User: The target is molybdopterin-guanine dinucleotide biosynthesis protein B from Bacillales.

Target sequence: MKKNCSILQIVGFQNSGKTTLTEKLIKRTKQHGLVVAAIKHHGHGGVPEIEVNSKDSIRHLNAGAIISSVEGEGVLQLRTNIKNWDLKKTIELYRFFSTNVILVEGYKRESYPKVVLIRDESDLTLLDTLTNIKCVISHFELQKNRVVEYPVFHLEDEQNYIEFLINEIVKQKSGED

Starting minibinder: MRLLEEIEEIYRRYGRRYNFFYGKVGGEWYRFTRVKNGIYYSRISEEKVRRYRKKYPRRFFELRRR

A model of the two together, with the target as the first chain:
Amino acid sequence: MKKNCSILQIVGFQNSGKTTLTEKLIKRTKQHGLVVAAIKHHGHGGVPEIEVNSKDSIRHLNAGAIISSVEGEGVLQLRTNIKNWDLKKTIELYRFFSTNVILVEGYKRESYPKVVLIRDESDLTLLDTLTNIKCVISHFELQKNRVVEYPVFHLEDEQNYIEFLINEIVKQKSGED
Amino acid sequence: MRLLEEIEEIYRRYGRRYNFFYGKVGGEWYRFTRVKNGIYYSRISEEKVRRYRKKYPRRFFELRRR
């Protein structure tokens, strides 16, 4: 069974355009015939909002179950109560679905390949703490010296940075490297 | 001195001590940000200069004549 799955994080502060870029990458990845999944970190703390039709699943968890699910008409809702859940577990869970590409919105401290969106000059210190940056997309004219080896794109340069990111995704998926 | 040379010189002078600073190059103010061994820089508006000078008064530099 094939085990390779490309992972790309989309990282930036609030209102940097993460969701918009993620949606565009989902569409373009699907157009390349890949099975794409997405993960989003709930960055404001607390539990994500509860779906209306999940009352029994919540009762299972309150009684001590670590996982409860509800399925109907091929739609699965799965809810966990596991204190140490992390991104690795979600990625491992997603491998059950034979995904080729997982796009991860957030989780900026993780070390997967990432694109970083920069809103203004004060965001730039974020880049010092991040690893495995493949490119930066900037809302403003931003220059770098030659020591910075990954490309910097302007937000308006969409054709170029989308093509760059798709190539990164496809290269990673094909690699048994 | 050319613009790129001034950028490199002001960064060489202050970039080891500061992870970011504001430097005047070619008559314009720039924000300089160190990332690992590289730098990012961008011109900033006069409105941002006034705001950031209040917040970071000790991070504003100009090259001095020799």
């Amino acid at each position: 069974m094939k085990k390779n799955c490309s992972i790309l994080q989309i990282v930036g502060f609030q209102n940097s355009g993460k969701t918009t870029l993620t949606e565009k990458l989902i569409k373009r990845t699907k157009q390349h015939g890949l099975v794409v999944a997405a993960i989003k970190h709930h960055g404001h703390g607390g539990v994500p909002e509860i779906e209306v039709n999940s009352k029994d699943s919540i009762r299972h968890l309150n009684a001590g179950a670590i996982i409860s699910s509800v399925e109907g008409e091929g739609v699965l809702q799965l809810r966990t109560n596991i204190k140490n859940w992390d991104l690795k577990k979600t990625i491992e869970l997603y491998r059950f679905f034979s995904t080729n590409v997982i796009l991860v919105e957030g989780y900026k401290r993780e070390s997967y390949p990432k694109v970083v969106l920069i809103r203004d000059e004060s965001d730039l210190t974020l880049l010092d703490t991040l690893t495995n940056i493949k490119c930066v997309i900037s809302h403003f004219e931003l220059q770098k010296n030659r020591v910075v080896e990954y490309p910097v794109f302007h937000l308006e340069d969409e054709q170029n940075y989308i093509e760059f990111l798709i190539n990164e995704i496809v290269k990673q998926k094909s690699g048994e490297d | 001195m050319r613009l790129l040379e001034e950028i490199e010189e002001i960064y060489r002078r202050y970039g080891r001590r500061y992870n970011f600073f504001y430097g005047k190059v070619g008559g314009e103010w720039y924000r300089f940000t160190r990332v690992k061994n590289g730098i990012y820089y961008s011109r900033i508006s006069e409105e941002k200069v006034r705001r950031y000078r209040k917040k970071y008064p000790r991070r504003f530099f100009e090259l001095r004549r020799r």

Model: All structures and outcomes here are computed predictions, not experimental measurements.

User: What is the expected effect of K36I/I39R on binding?

Model: It is likely much impaired relative to the start. The binder's loop residue Lys36 originally hydrogen-bonds to target Asp128 and Leu130, while Ile39, on its third strand, pairs backbones with target Asn145. The variant has no reliable pose, so which contacts fail is unclear.

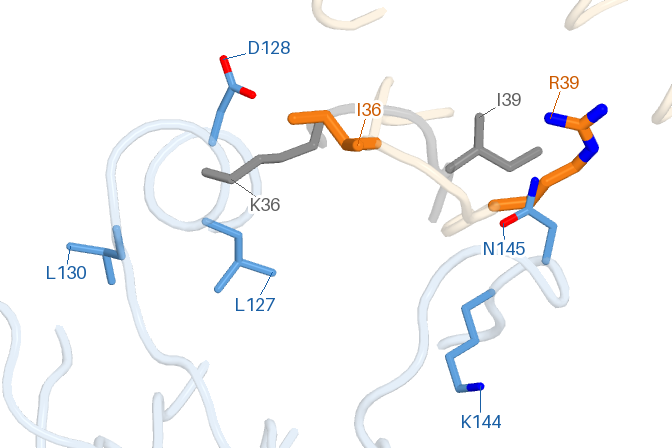
K36I/I39R overlaid on the earlier pose near target Asp128 and Asn145, with old side chains gray, new ones orange and target residues blue. In every panel, a dashed line is a polar contact in that particular model; the text counts only contacts that most of the models share.

User: Is Y40K/Y41R affinity-enhancing, affinity-reducing or neutral?

Model: Strongly affinity-reducing, by prediction. Binder Tyr40 lies against a hydrophobic target patch including Leu127, Leu142 and Val148, and binder Tyr41 pairs backbones with target Gln143. The variant cannot be placed confidently; burying charge in that patch is plausibly costly.

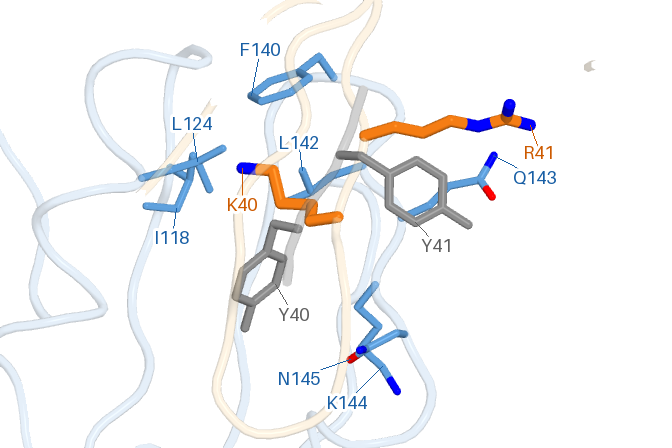
Y40K/Y41R overlaid on the earlier pose near target Leu142 and Gln143.

User: Does I39P/Y40A retain less affinity than the start?

Model: Yes, it is predicted to retain far less, and its pose is uncertain. Proline lacks the amide hydrogen used in strand pairing, and alanine would leave the target's hydrophobic patch largely uncovered. Either could be responsible.

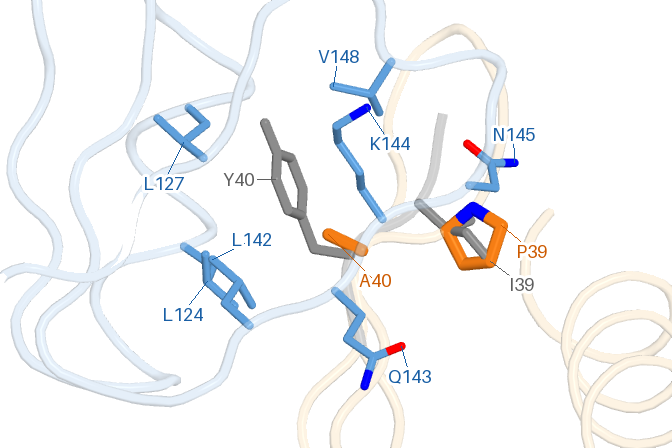
I39P/Y40A overlaid on the earlier pose near target Leu142 and Asn145.

User: How would a version differing only by G38F/Y52W compare?

Model: Its expected affinity is lower. The binder's loop residue Gly38 only grazes target Asn145, Val147 and Val148, and its helical Tyr52 brushes target Glu121. No dependable pose emerges, though the loop may need glycine's flexibility.

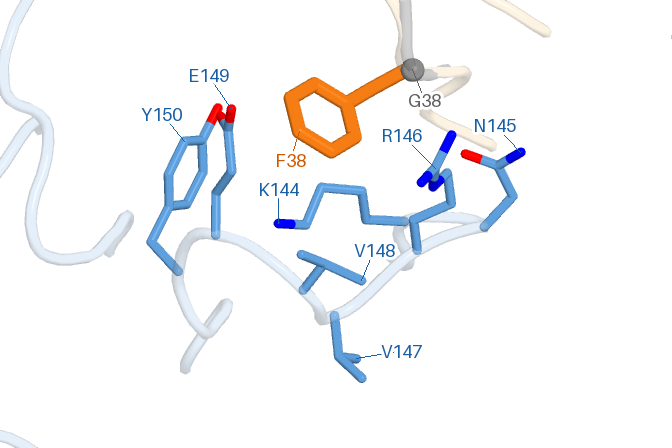
G38F near target Asn145, Val147 and Val148.

User: If we make K36R/K48F, do we lose affinity?

Model: Yes, predicted affinity falls sharply. On the binder's second helix, phenylalanine cannot keep Lys48's salt bridge to target Glu121. Binder Lys36's hydrogen bonds may also suffer, but the variant's placement is too uncertain to tell.

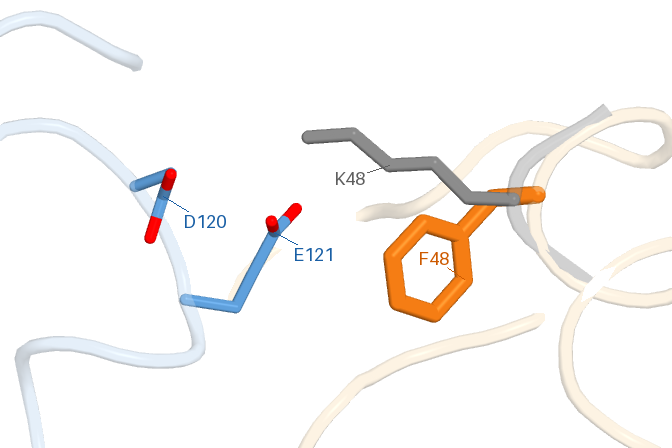
K48F overlaid on the earlier pose near target Asp120 and Glu121.

User: Does N37K/S42F improve binding?

Model: Yes, modelled binding improves, and this becomes the working design. Binder Ser42 touches target Phe140 and Leu142; the new ring lies against target Phe140 and Glu121, perhaps filling the space better. Binder Lys37 only skims target Val147, as the asparagine does, although its contribution cannot be separated.

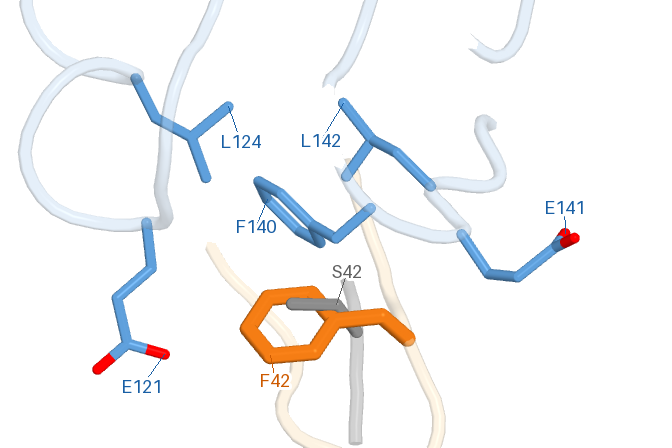
S42F near target Glu121 and Phe140.

User: What is the expected outcome of T33R/Y40L?

Model: Binding likely improves, and both mutations carry forward. Arg33, on the binder's second strand, keeps threonine's contact with target Leu124, adds a hydrogen bond to that residue's backbone and forms a salt bridge with target Asp128. Binder Leu40 gives up tyrosine's hydrogen bond to target Tyr150 but still nestles against target Leu142, Lys144 and Val148.

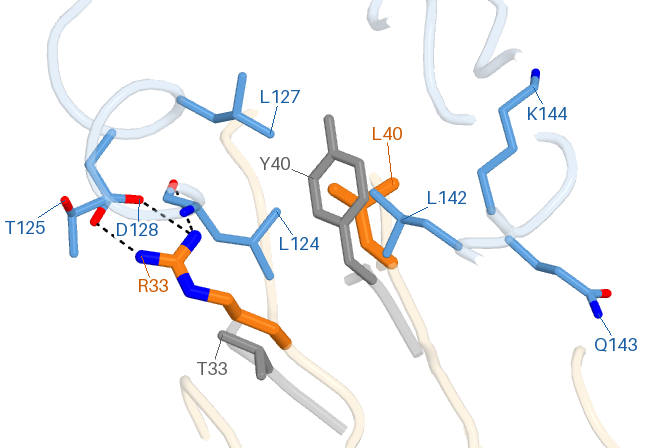
T33R/Y40L near target Leu124, Asp128 and Leu142.

User: How would you classify Y11E/Y41Q?

Model: As strongly affinity-reducing in the predictions, with no trustworthy pose. In the working design, Tyr11 on the first helix touches target Val147, and Tyr41 rests against target Gln143 and Lys144. Smaller polar side chains probably cannot replace that aromatic packing.

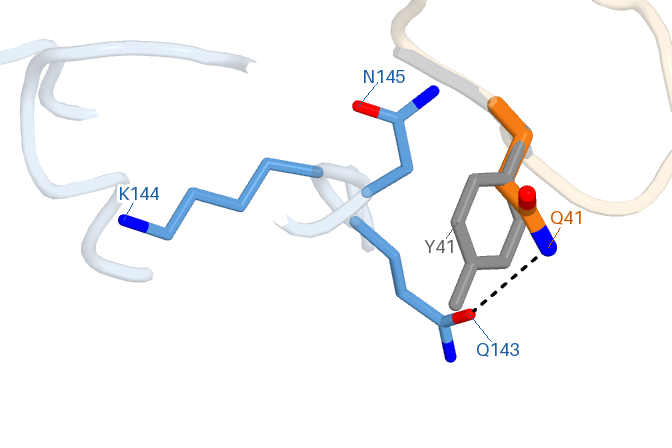
Y41Q near target Gln143 and Lys144.

User: Does N19R/I39F retain less affinity than the working design?

Model: No, it is predicted to hold more, so both mutations stay. Binder Phe39 keeps isoleucine's backbone bonds and packing with target Asn145, while binder loop position 19 has no persistent contact before or after. The contacts do not explain the gain.

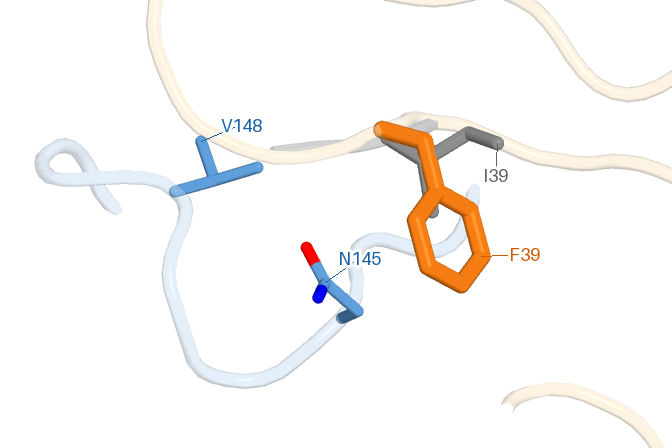
I39F near target Asn145 and Val148.

User: Imagine adding only R2S/R31Q. How would affinity compare?

Model: Computed affinity is higher, making this the working design. Binder position 2 still makes no stable contact, and strand position 31 still only brushes target Glu121. Binder Val35 gains packing against target Leu127, so the benefit may be indirect.

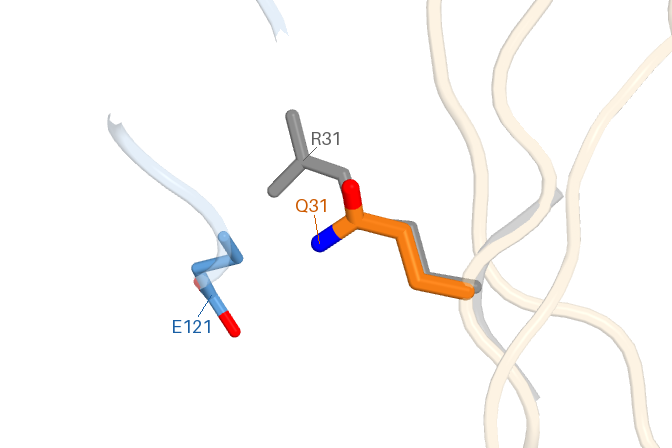
R31Q near target Glu121.

User: Do we lose affinity with R19F/L40Q?

Model: Yes, a large loss is predicted, and the pose is unreliable. In the current working design, Arg19 forms a salt bridge with target Asp128, which phenylalanine cannot do. Glutamine at binder position 40 would also bring a polar group against target Leu142 and Val148, probably a poor match.

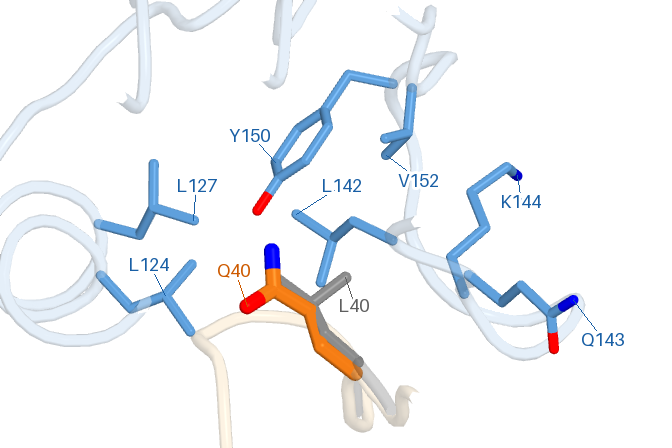
L40Q overlaid on the earlier pose near target Leu127, Leu142 and Lys144.

User: Does E8Q/Y52F bind better than the working design?

Model: No, predicted binding declines. Binder Tyr52 by now hydrogen-bonds to target Glu121, whereas phenylalanine, lacking the hydroxyl, hardly reaches it. That may explain the decline, though position 8 on the binder's first helix also loses its faint contact with target Asn145 and Arg146.

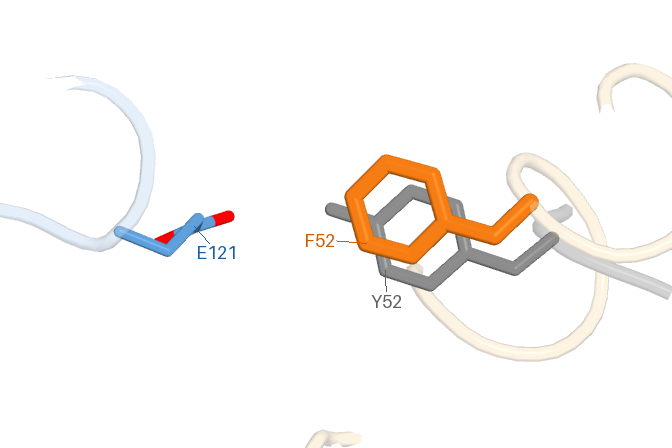
Y52F near target Glu121.

User: What should we expect from V25A/Y52K?

Model: Likely comparable binding, so the working design stands. Binder Lys52 trades tyrosine's hydrogen bond and packing for a salt bridge with the same target Glu121, suggesting that either polar partner can serve. Position 25, on the binder's first strand, has no lasting contact either way.

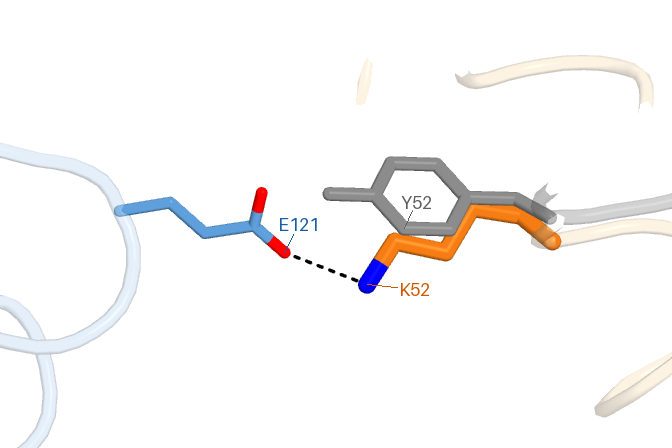
Y52K near target Glu121.

User: Is K37N/L40Y enhancing, reducing or neutral?

Model: It is modelled as strongly affinity-reducing. The working design's Lys37 has a salt bridge to target Glu149, which asparagine exchanges for a backbone bond to target Val148. Binder Tyr40 regains its hydrogen bond to target Tyr150, but binder Lys36 loses its bond to target Leu130. Lost charge pairing or a loop displaced by the larger ring could be the cause.

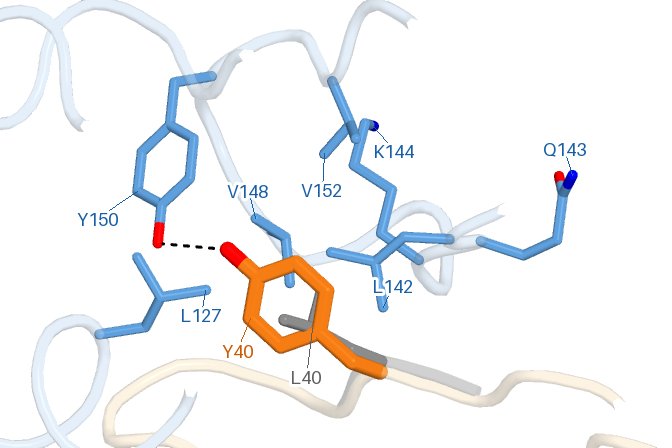
L40Y near target Leu127, Leu142 and Tyr150.

User: Does Q31D/G38M retain less affinity?

Model: Yes, far less is expected. Binder Asp31 loses glutamine's light contact with target Glu121, possibly through repulsion. Unlike glycine, binder Met38 presses against target Lys144, Glu149 and Tyr150, but the binder loses Lys37's salt bridge and Leu40's contact with target Val148. The new packing may displace more useful interactions.

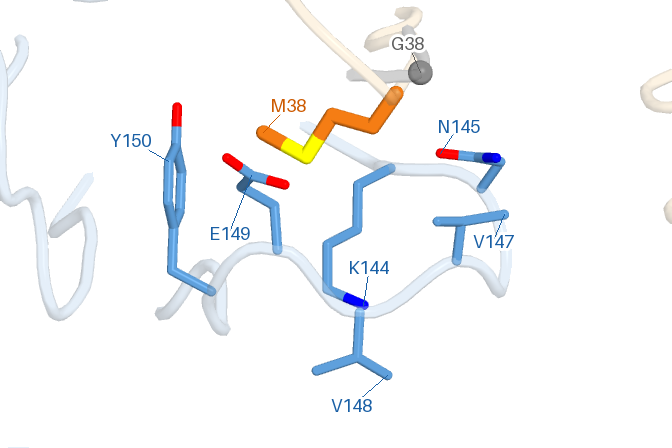
G38M near target Lys144, Glu149 and Tyr150.

User: How would a version with just R34P/V35I added compare?

Model: It has lower predicted affinity. The binder's loop residue 35 shifts from target Leu127 to target Val148. Binder position 34 skims target Asp128 before and after, though proline might strain the second strand.

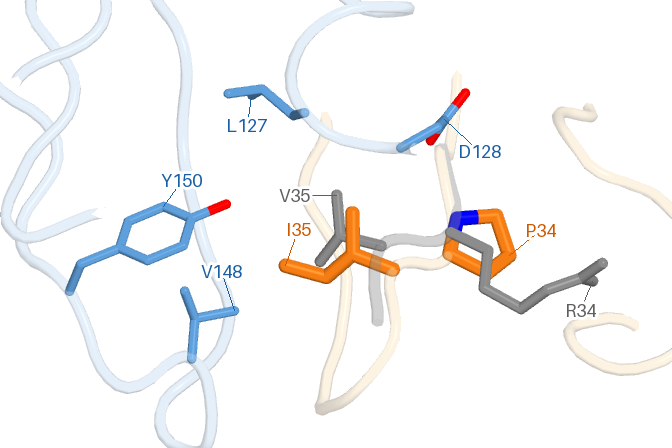
R34P/V35I near target Leu127, Asp128 and Val148.

User: If we make E8L/F42V, does affinity fall?

Model: Yes, computed affinity falls. Binder Phe42 spans target Glu121, Leu124, Phe140 and Leu142, while valine reaches only Phe140. Binder position 8 remains marginal, so losing the ring is the likelier cause.

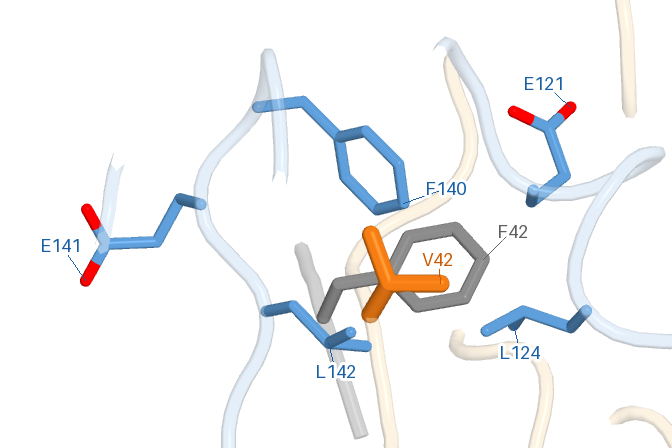
F42V near target Glu121, Leu124, Phe140 and Leu142.

User: Is binding improved by E8K/F39E?

Model: No, it is predicted to decline steeply. Binder Glu39 keeps the backbone pairing with target Asn145 and gains a salt bridge to target Arg146, but phenylalanine's packing against Asn145 disappears, as does binder Leu40's against target Val148. Binder Lys8 stays peripheral. The new charge pair apparently cannot offset the losses.

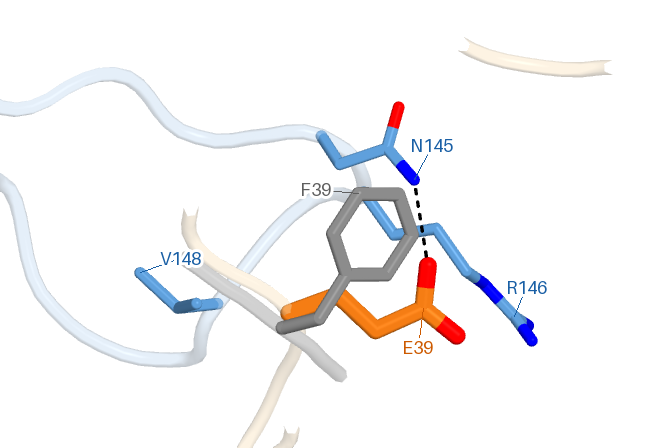
F39E near target Asn145, Arg146 and Val148.

User: Which design is best overall?

Model: The one carrying R2S/N19R/R31Q/T33R/N37K/I39F/Y40L/S42F, which is predicted to bind far better than the start.

Its sequence: MSLLEEIEEIYRRYGRRYRFFYGKVGGEWYQFRRVKKGFLYFRISEEKVRRYRKKYPRRFFELRRR

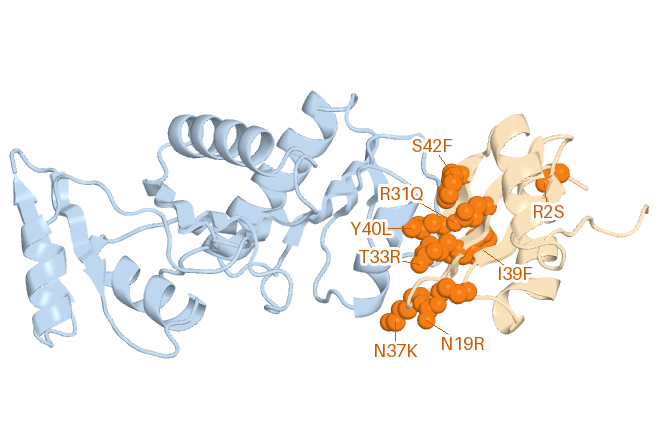
The final complex, with the target pale blue, the binder pale orange and side chains that differ from the start as orange spheres.

User: What does this target want from a binder?

Model: The predictions favor a binder strand that pairs through positions 39 and 41 with the backbone of target Asn145 and Gln143. Because the mutations come in pairs, individual preferences are inferences: a hydrophobic side chain such as phenylalanine at 39, leucine at 40 against target Leu142 and Val148, tyrosine at 41, and an aromatic ring at 42 against target Phe140.

Around that strand, they favor partners for the target's acidic residues: binder Arg19 and Arg33 for target Asp128, binder Lys37 for target Glu149, and binder Lys48 plus tyrosine or lysine at 52 for target Glu121. The binder's loop fares best keeping Val35, Lys36 and Gly38.

They disfavor variants with proline in the contacting strands, charge at 39, a strongly polar or tiny side chain at 40, bulk at 38, or loss of the rings at 41 and 42.